# Side-chain replacements in a minibinder against a Vibrio nuclear transport factor 2 family protein

The binder covers a stretch of β-strands and neighbouring loops on its target, a nuclear transport factor 2 family protein from Vibrio. This surface mixes aromatic and aliphatic side chains with polar ones. All structures and binding outcomes here come from computation, and none has been measured.

Target sequence: MMLSINKYVIAAALSLITMSAHANTAPSCNNEQVCKFGMAAEDAFFEGWATGDWDMFRDMLKKDDLIFQFPDGPFKGRALGKEGYNNINLWIDHHIEMKNRIHESVRNQRFGIDDWYYFADEAKGHFYGKDYVGSHMIGFRFENDKIVEYREYVGDLTDWK

Starting binder: MKVTDNMSAVLKPFPGYKKDPKKYLGLGMILKDFLKDGIDVKEFIASFPEEDRKFLEEALKALKELEKQNQ

This is the structural model for those sequences.
């Protein structure tokens, strides 16, 4: 039993090692539709980071009615409705302008629960002229196929409010 | 008395927290938000590997105790 599972894990782990800079954990889901929407949004999100083409991700945002919760920087806090929608688009615009990129992301936790899709990743990229390495935890809440809430959690948590 | 302050005190002795404090504080914040959202967190916790599940179970206990203190 364990050796049989370990054989598949070893072969899969060797495949993951050869492919694993890019391999992602399968999501755990209690709402299949939300997970389908979430995986599509995740793909569009990381396409935006990889290429600077965020159009597919932006098209998934509910226009003028989005909650943007962000852990740091000029958008720190929780913005609602039109302000939230404007803020996430300004955040995207900034990263496009600065040519900030994520080139590698391994999603090591992915789950859908009710209307939420969450993932955590280890990422590498290039931000503000420097190599970037970061860990992220991000959630998308859906109404139908549109994101109505974006939550990001980041590691300086000493200021929980 | 803030929930975050009590959560940090509960979480600091946890061995996984020492190895990766950002991950475990982030998971605790997600759990806290889910409780506010009214989500049944049993399936959330069950979706994690065992070490993370143990942490989330302890965090849930701490959050529930803090809710009782606020009643």
């Amino acid at each position: 039993m364990m050796l049989s599972i370990n054989k598949y894990v070893i072969a899969a782990a060797l495949s993951l090692i050869t492919m694993s800079a890019h391999a992602n954990t399968a999501p755990s889901c209690n709402n299949e539709q939300v997970c389908k929407f979430g995986m599509a949004a995740e793909d569009a999100f990381f396409e935006g980071w990889a290429t600077g083409d965020w159009d597919m991700f932006r098209d998934m945002l509910k226009k003028d009615d989005l909650i943007f919760q962000f852990p740091d920087g000029p958008f720190k806090g929780r913005a609602l409705g039109k302000e939230g929608y404007n803020n996430i688009n300004l955040w995207i615009d900034h990263h496009i302008e600065m040519k900030n990129r994520i080139h590698e992301s391994v999603r090591n936790q992915r789950f859908g629960i009710d209307d939420w899709y969450y993932f955590a990743d280890e990422a590498k990229g290039h931000f503000y002229g420097k190599d970037y390495v970061g860990s992220h935890m991000i959630g998308f809440r859906f109404e139908n196929d549109k994101i109505v809430e974006y939550r990001e959690y980041v590691g300086d948590l000493t200021d929980w409010k | 008395m803030k929930v975050t302050d009590n959560m940090s005190a509960v979480l600091k002795p946890f061995p996984g927290y020492k190895k990766d404090p950002k991950k475990y504080l982030g998971l605790g914040m997600i759990l806290k938000d889910f409780l506010k959202d009214g989500i049944d967190v049993k399936e959330f916790i069950a979706s994690f590997p065992e070490e993370d599940r143990k942490f989330l179970e302890e965090a849930l206990k701490a959050l529930k105790e803090l809710e009782k203190q606020n009643q």

At the outset, the 71-residue binder lays helix 2 across target Tyr118, Met137, Arg151 and Tyr153. Helix 3 and its flanking loops reach target Phe111 and Ile113, while helix 1 meets target Trp160.

Every replacement is in the binder. Each trial is made on, and compared with, the working design, meaning the best one so far.

## Trial 1: Thr4Arg + Met29Lys + Asp37Thr

Q: What does Thr4Arg + Met29Lys + Asp37Thr do to predicted binding?

A: It weakens predicted binding sharply, leaving no reliable placement for the binder. Thr4 rests on target Trp160, Met29 lies against target Tyr153, Leu157 and Trp160, and Asp37 forms a salt bridge with target Arg151. Adding charge at nonpolar contacts and removing an ion pair could each be costly. The starting design stays.

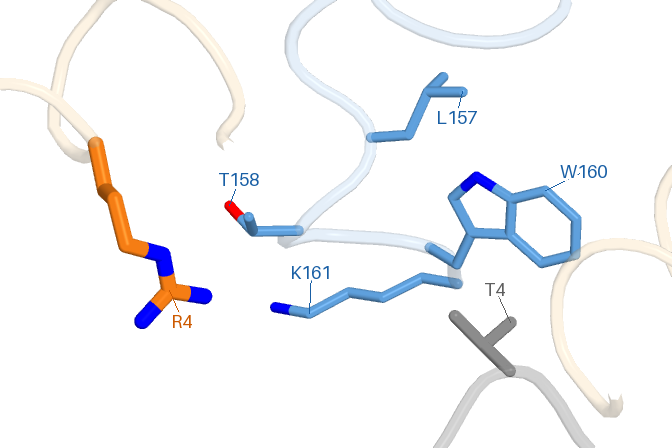
Thr4Arg laid onto the earlier pose near target Leu157, Thr158, Trp160 and Lys161, with the old side chain gray, the new one orange and target residues blue. The close-ups each come from a single predicted structure, whose polar contacts are dashed; the text goes by what most predictions agree on, which may be fewer bonds.

## Trial 2: Asp33Ala + Ile39Val

Q: True or false: Asp33Ala + Ile39Val changes predicted binding very little.

A: False; predicted binding deteriorates badly, and the pair is dropped. Asp33 hydrogen-bonds to target Gln69 and Tyr153 and pairs with target Arg151, none of which alanine's methyl group can do. Valine also shortens the side chain touching target Ile113, so either change may contribute.

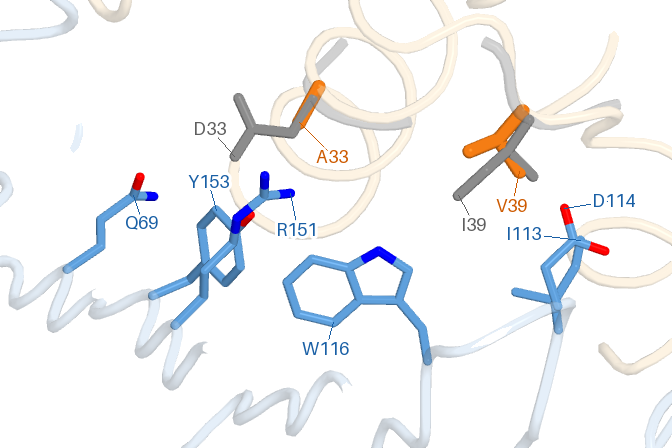
Asp33Ala + Ile39Val laid onto the earlier pose near target Gln69, Ile113, Arg151 and Tyr153.

## Trial 3: Phe34Leu + Phe44Met + Leu60Lys

Q: Would Phe34Leu + Phe44Met + Leu60Lys hurt the binder's modelled grip?

A: No, it is predicted to improve it, and all three enter the working design. Phe34 touches target Phe111, Ile113, Trp116 and Tyr118, whereas leucine keeps only Ile113 and Trp116. Met44 retains target Phe111 and adds Ile113. Position 60, in helix 4, has no lasting target contact either way.

Elsewhere, binder Lys22 gains a hydrogen bond to the backbone of target Ser135, and binder Met29 loses target Leu157. Replacing rigid rings may let the helices settle better, but no single replacement can take the credit.

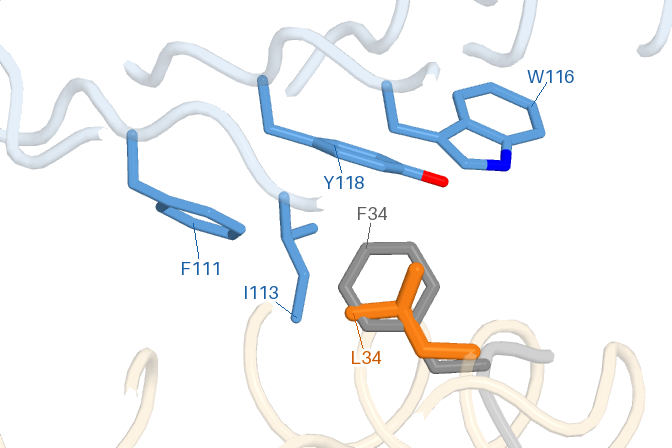
Phe34Leu beside target Phe111, Ile113, Trp116 and Tyr118.

## Trial 4: Asp37Ala + Pro49Ser

Q: How does Asp37Ala + Pro49Ser affect predicted binding?

A: Predicted binding falls steeply, so neither is kept. Alanine cannot continue Asp37's salt bridge with target Arg151, a plausible cause. Pro49 makes no persistent target contact, though serine could loosen its loop.

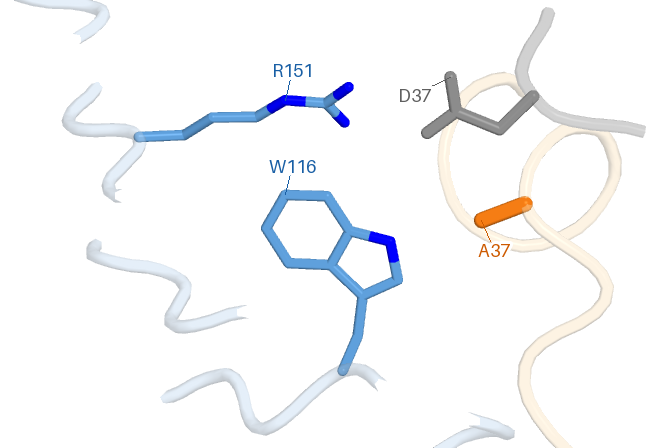
Asp37Ala laid onto the earlier pose near target Trp116 and Arg151.

## Trial 5: Gly26Leu + Leu34Met

Q: True or false: Gly26Leu + Leu34Met leaves predicted binding much as it is.

A: False; it is predicted to be far weaker, and the working design stands. Gly26 in helix 2 only grazes target Met137, and there may be no room for a leucine there. Methionine stays nonpolar but alters the shape that Leu34 presents to target Ile113 and Trp116.

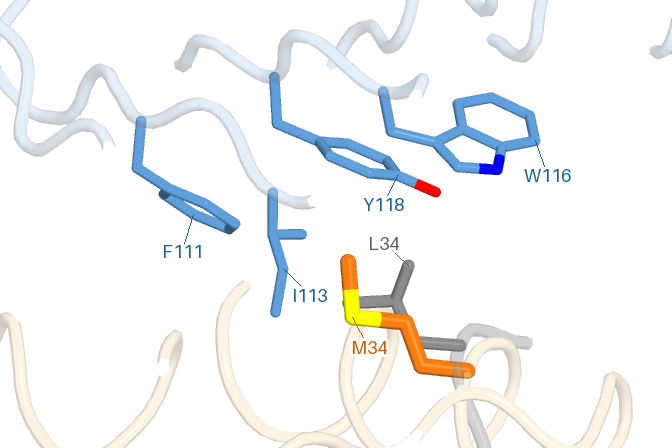
Leu34Met beside target Phe111, Ile113, Trp116 and Tyr118.

## Trial 6: Leu27Asp + Asp40Leu + Phe48Met

Q: Would Leu27Asp + Asp40Leu + Phe48Met loosen the predicted hold on the target?

A: Yes, it would greatly weaken predicted binding, and the set is discarded. Leu27 brushes target Met137, a poor partner for a carboxylate, and Asp40 only skims target Ile113. Loop residue Phe48 lies against target Gln109 and Phe111, and methionine lacks its flat ring. These effects cannot be separated here.

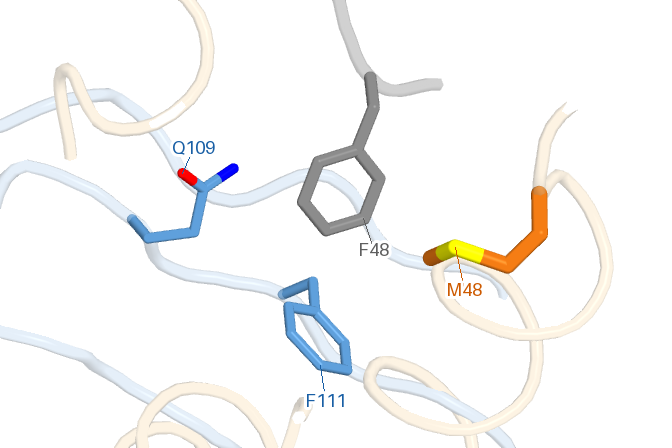
Phe48Met laid onto the earlier pose near target Gln109 and Phe111.

## Trial 7: Phe48Leu

Q: What does Phe48Leu do to computed binding?

A: It weakens computed binding severely, and no dependable pose remains, so Phe48 stays. This lone replacement shows that being hydrophobic is not enough here. A broad aromatic face probably fits against target Gln109 and Phe111 in a way that branched leucine cannot.

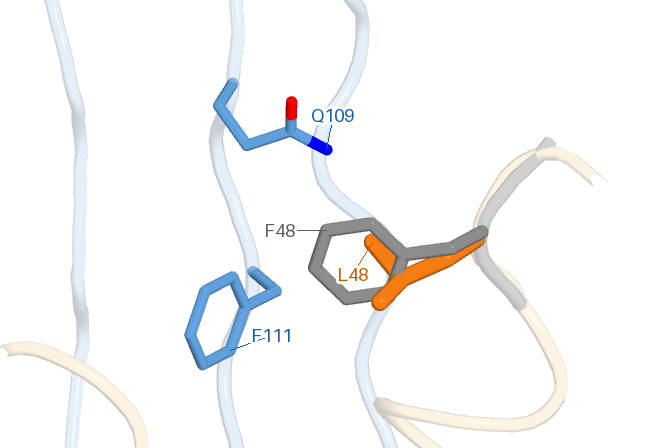
Phe48Leu laid onto the earlier pose near target Gln109 and Phe111.

## Trial 8: Asp33Glu + Asp37Tyr

Q: True or false: Asp33Glu + Asp37Tyr makes little difference to predicted binding.

A: False; predicted binding drops heavily, and both aspartates remain. Asp33 sits against target Arg151 and hydrogen-bonds to target Tyr153. Glutamate keeps the charge but may overshoot these partners, while tyrosine removes the charge with which Asp37 pairs with Arg151.

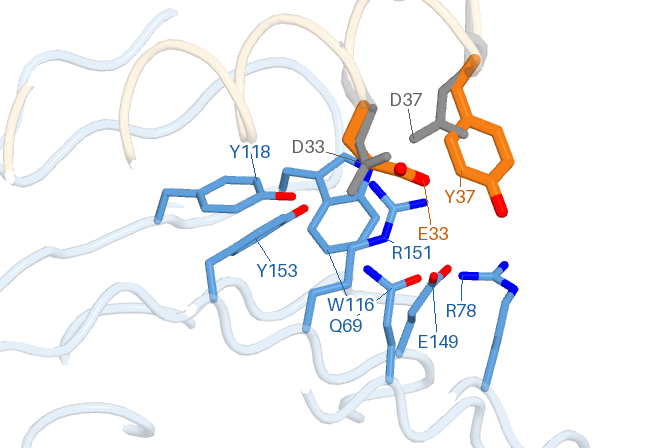
Asp33Glu + Asp37Tyr laid onto the earlier pose near target Gln69, Trp116, Arg151 and Tyr153.

## Trial 9: Ile39Leu

Q: Would Ile39Leu hurt the binder's predicted grip?

A: No, the predicted grip improves, and Leu39 joins the working design. In the loop after helix 2, isoleucine touches target Ile113, and leucine reaches target Asp114 as well. Binder Leu34 gains target Phe111 and Tyr118 while losing Trp116. Binder Met44 loses target Ile113, and binder Ser47 loses a hydrogen bond to target Ser28.

Moving the branch point one carbon outward appears to reseat this nonpolar cluster favorably, without adding bulk.

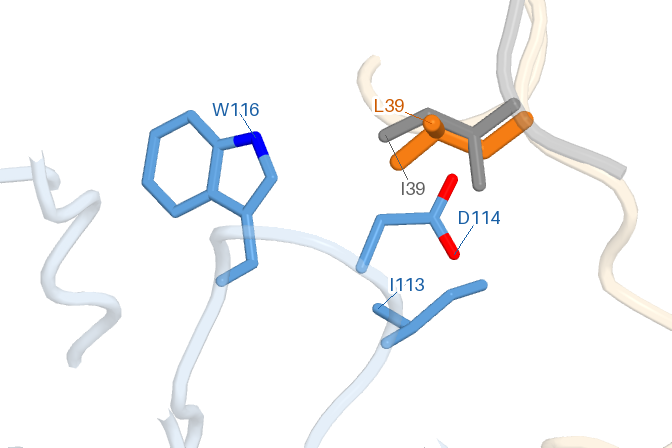
Ile39Leu beside target Ile113, Asp114 and Trp116.

## Trial 10: Met7Lys

Q: What effect does Met7Lys have on predicted binding?

A: It weakens predicted binding drastically and is rejected. Met7 in helix 1 touches target Trp160 in the starting design but has no consistent target contact by now, so the contacts do not explain the loss. The charge might disturb the binder's own packing.

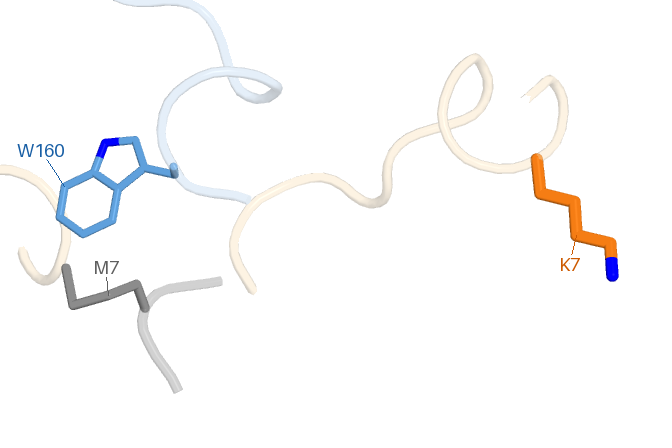
Met7Lys laid onto the earlier pose near target Trp160.

## Trial 11: Asn70Arg

Q: True or false: Asn70Arg changes predicted binding very little.

A: True; predicted binding holds steady, and the working design keeps Asn70. Neither side chain engages the target from this end of helix 4. Binder Asp33 loses its hydrogen bond to target Gln69, which suggests that this particular bond is dispensable.

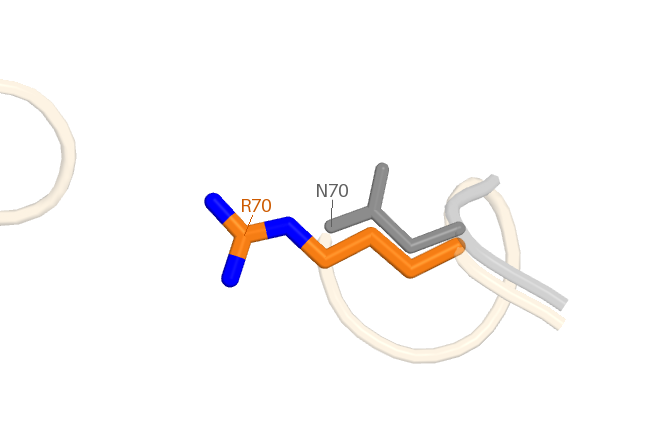
Asn70Arg, with no target residue close enough to be drawn.

## Trial 12: Thr4Pro + Phe48Val

Q: Would Thr4Pro + Phe48Val weaken the modelled grip?

A: Yes, modelled binding is much worse, and neither is adopted. Thr4 has only a glancing contact with target Trp160, but proline could distort helix 1. Valine takes the ring away from target Gln109 and Phe111, which may suffice given the result for Phe48Leu.

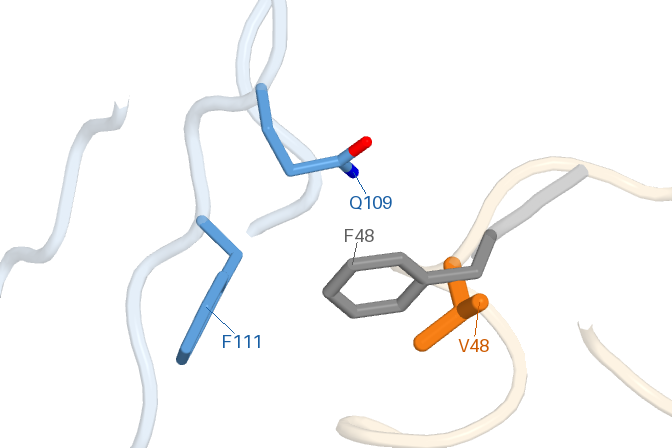
Phe48Val laid onto the earlier pose near target Gln109 and Phe111.

## Trial 13: Leu25Phe + Lys42Asp

Q: What does Leu25Phe + Lys42Asp do to predicted binding?

A: It strengthens predicted binding, and both pass into the working design. Leu25 in helix 2 touches target Leu157, whereas phenylalanine lies against target Val154, Thr158 and Trp160. The larger ring seems well suited to this loop and its tryptophan. Position 42 in helix 3 makes no regular target contact before or after, so Phe25 is the likelier cause, though it is not tested alone.

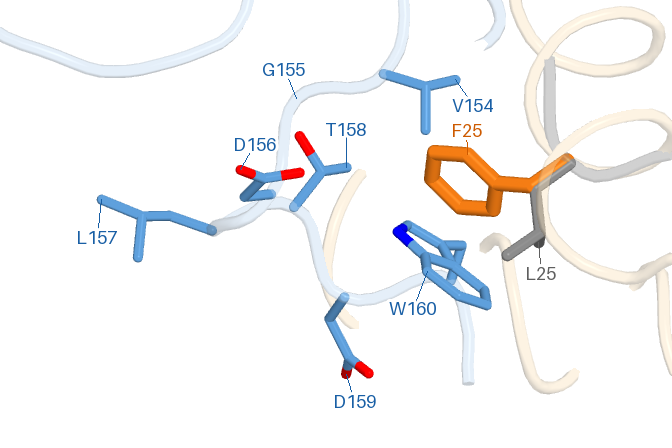
Leu25Phe beside the target loop that includes Val154, Leu157, Thr158 and Trp160.

## Trial 14: Lys23Gln + Phe48Ile

Q: True or false: Lys23Gln + Phe48Ile has little effect on computed binding.

A: False; computed binding deteriorates sharply, and the pair is set aside. Lys23 leans on target Met137, and glutamine offers a shorter nonpolar stretch. Isoleucine, like the other non-aromatic side chains tried at 48, probably cannot replace the ring against target Gln109 and Phe111.

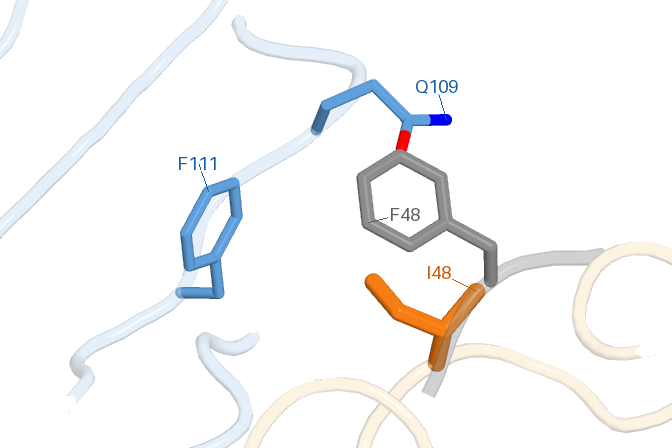
Phe48Ile laid onto the earlier pose near target Gln109 and Phe111.

## Trial 15: Phe25Val + Met44Gln

Q: Would Phe25Val + Met44Gln hurt the predicted hold on the target?

A: Yes, the predicted loss is large, so Phe25 and Met44 stay. Valine is probably too short to span target Val154, Thr158 and Trp160. Glutamine resembles methionine in length but brings a polar amide to target Phe111. Either could be responsible.

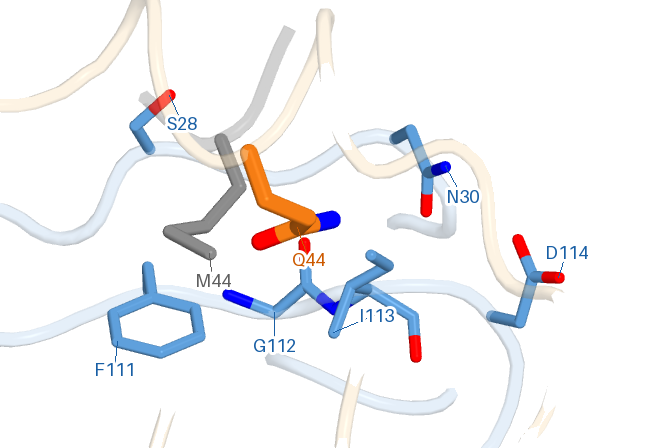
Met44Gln laid onto the earlier pose near target Asn30, Phe111 and Ile113.

## Trial 16: Asp33Asn + Asp40Lys

Q: How does Asp33Asn + Asp40Lys change predicted binding?

A: It weakens predicted binding greatly, and neither is retained. Asp33 hydrogen-bonds to target Gln69 and Tyr153 beside target Arg151. Asparagine keeps the size but loses the charge and turns an acceptor into a donor. The charge reversal at loop position 40, on the fringe of target Ile113, may also matter.

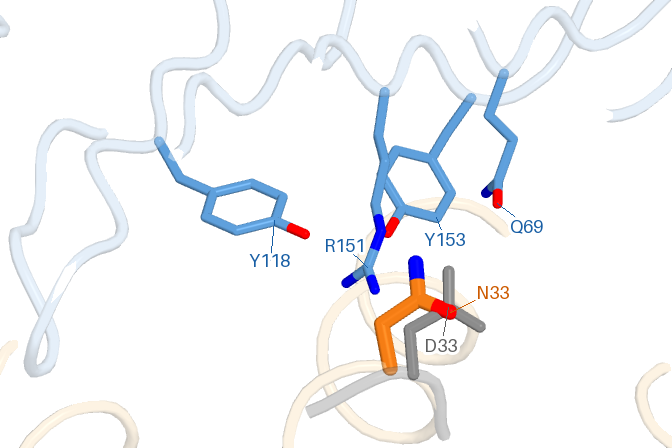
Asp33Asn laid onto the earlier pose near target Gln69, Tyr118, Arg151 and Tyr153.

## Trial 17: Lys12Tyr + Ile30Lys + Met44Phe

Q: True or false: Lys12Tyr + Ile30Lys + Met44Phe scarcely alters predicted binding.

A: False; predicted binding is far poorer, and the working design is unchanged. Ile30 nestles among target Tyr118, Met137 and Tyr153, where burying a charge is likely to be costly. Lys12's hydrogen bond to the backbone of target Lys161 is also at risk. Phenylalanine at 44 already meets target Phe111 in the starting design, making it a less obvious cause.

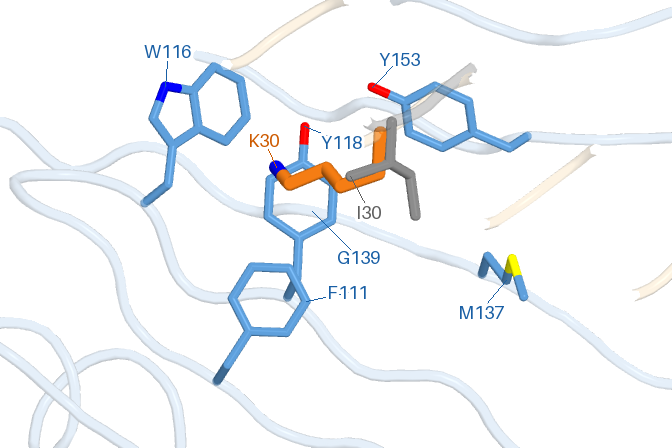
Ile30Lys laid onto the earlier pose near target Tyr118, Met137 and Tyr153.

## Trial 18: Leu34Gln

Q: Would Leu34Gln damage the binder's computed grip?

A: Yes, computed binding weakens severely, and Leu34 is kept. Leucine now contacts target Phe111, Ile113, Trp116 and Tyr118. Glutamine is similar in size, so the likely problem is a polar amide shedding water to enter a largely nonpolar patch.

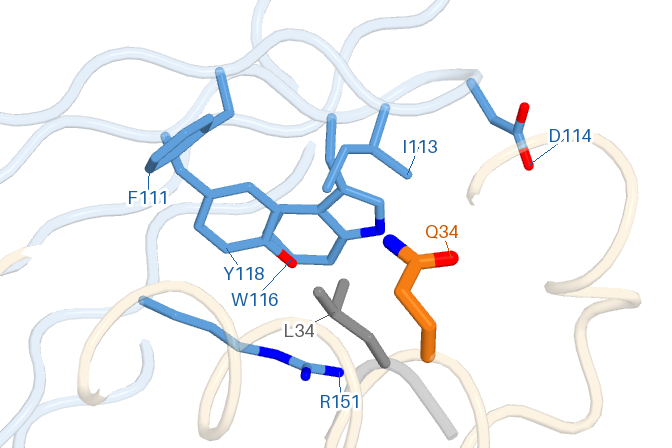
Leu34Gln beside target Phe111, Ile113, Trp116 and Tyr118.

## Trial 19: Tyr17Val + Lys22Tyr + Leu34Val

Q: What does Tyr17Val + Lys22Tyr + Leu34Val do to predicted binding?

A: It cuts predicted binding heavily, and none is carried forward. Loop residue Tyr17 hydrogen-bonds to the backbone of target Trp160, which valine's side chain cannot do. Lys22 bonds to the backbone of target Ser135 and lies along target Val154 and Trp160, an arrangement a rigid tyrosine may not match. Valine at 34 reaches less far toward the target's aromatic patch. Any of these could contribute.

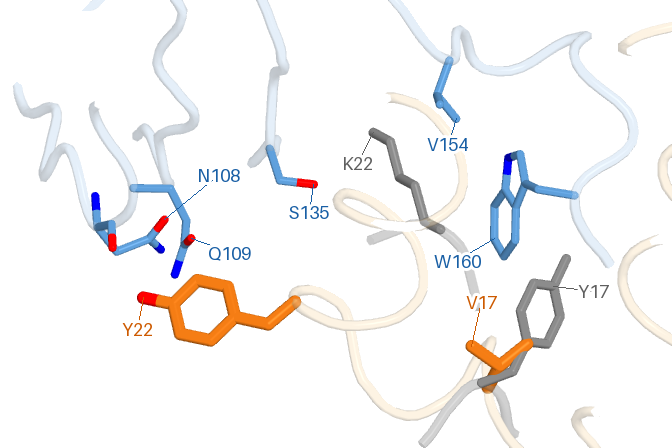
Lys22Tyr + Tyr17Val laid onto the earlier pose near target Ser135, Val154 and Trp160.

## The final design

The best design is the one from trial 13, carrying Leu25Phe + Phe34Leu + Ile39Leu + Lys42Asp + Phe44Met + Leu60Lys. Its predicted binding is far better than the starting design's, and its interface is modelled with confidence.

Final binder: MKVTDNMSAVLKPFPGYKKDPKKYFGLGMILKDLLKDGLDVDEMIASFPEEDRKFLEEAKKALKELEKQNQ

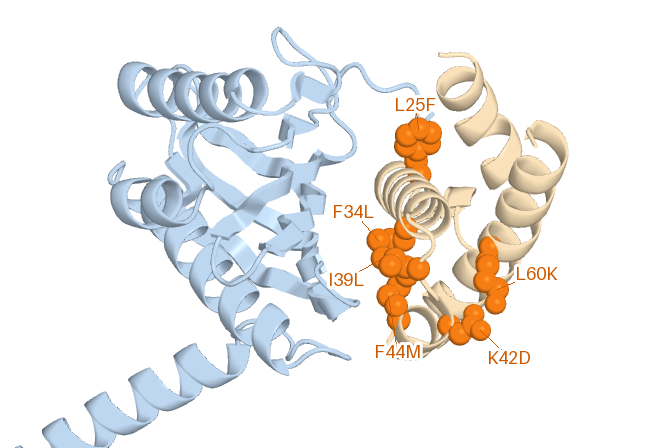
The whole final complex, with the target pale blue, the binder pale orange and the side chains that differ from the start as orange spheres.

## What this target wants from a binder

The predictions favor well-fitted nonpolar side chains over the target's strands. Single replacements give the clearest support: phenylalanine at binder position 48 against target Gln109 and Phe111, leucine over glutamine at 34 among target Phe111, Ile113, Trp116 and Tyr118, and leucine over isoleucine at 39 beside target Ile113.

Combined replacements suggest, less firmly, isoleucine at 30 against target Tyr118, Met137 and Tyr153, methionine at 44 against target Phe111, and an aromatic ring at 25 against the target's Trp160 loop. They also favor aspartates at 33 and 37, facing target Tyr153 and Arg151. Binder Lys12, Tyr17 and Lys22 add hydrogen bonds to the target's backbone.

The models argue against losing the ring at 48, putting polar or charged groups into the nonpolar contacts, altering either aspartate, and possibly adding bulk at 26. They also disfavor lysine at 7, even though that position has no lasting contact with the target.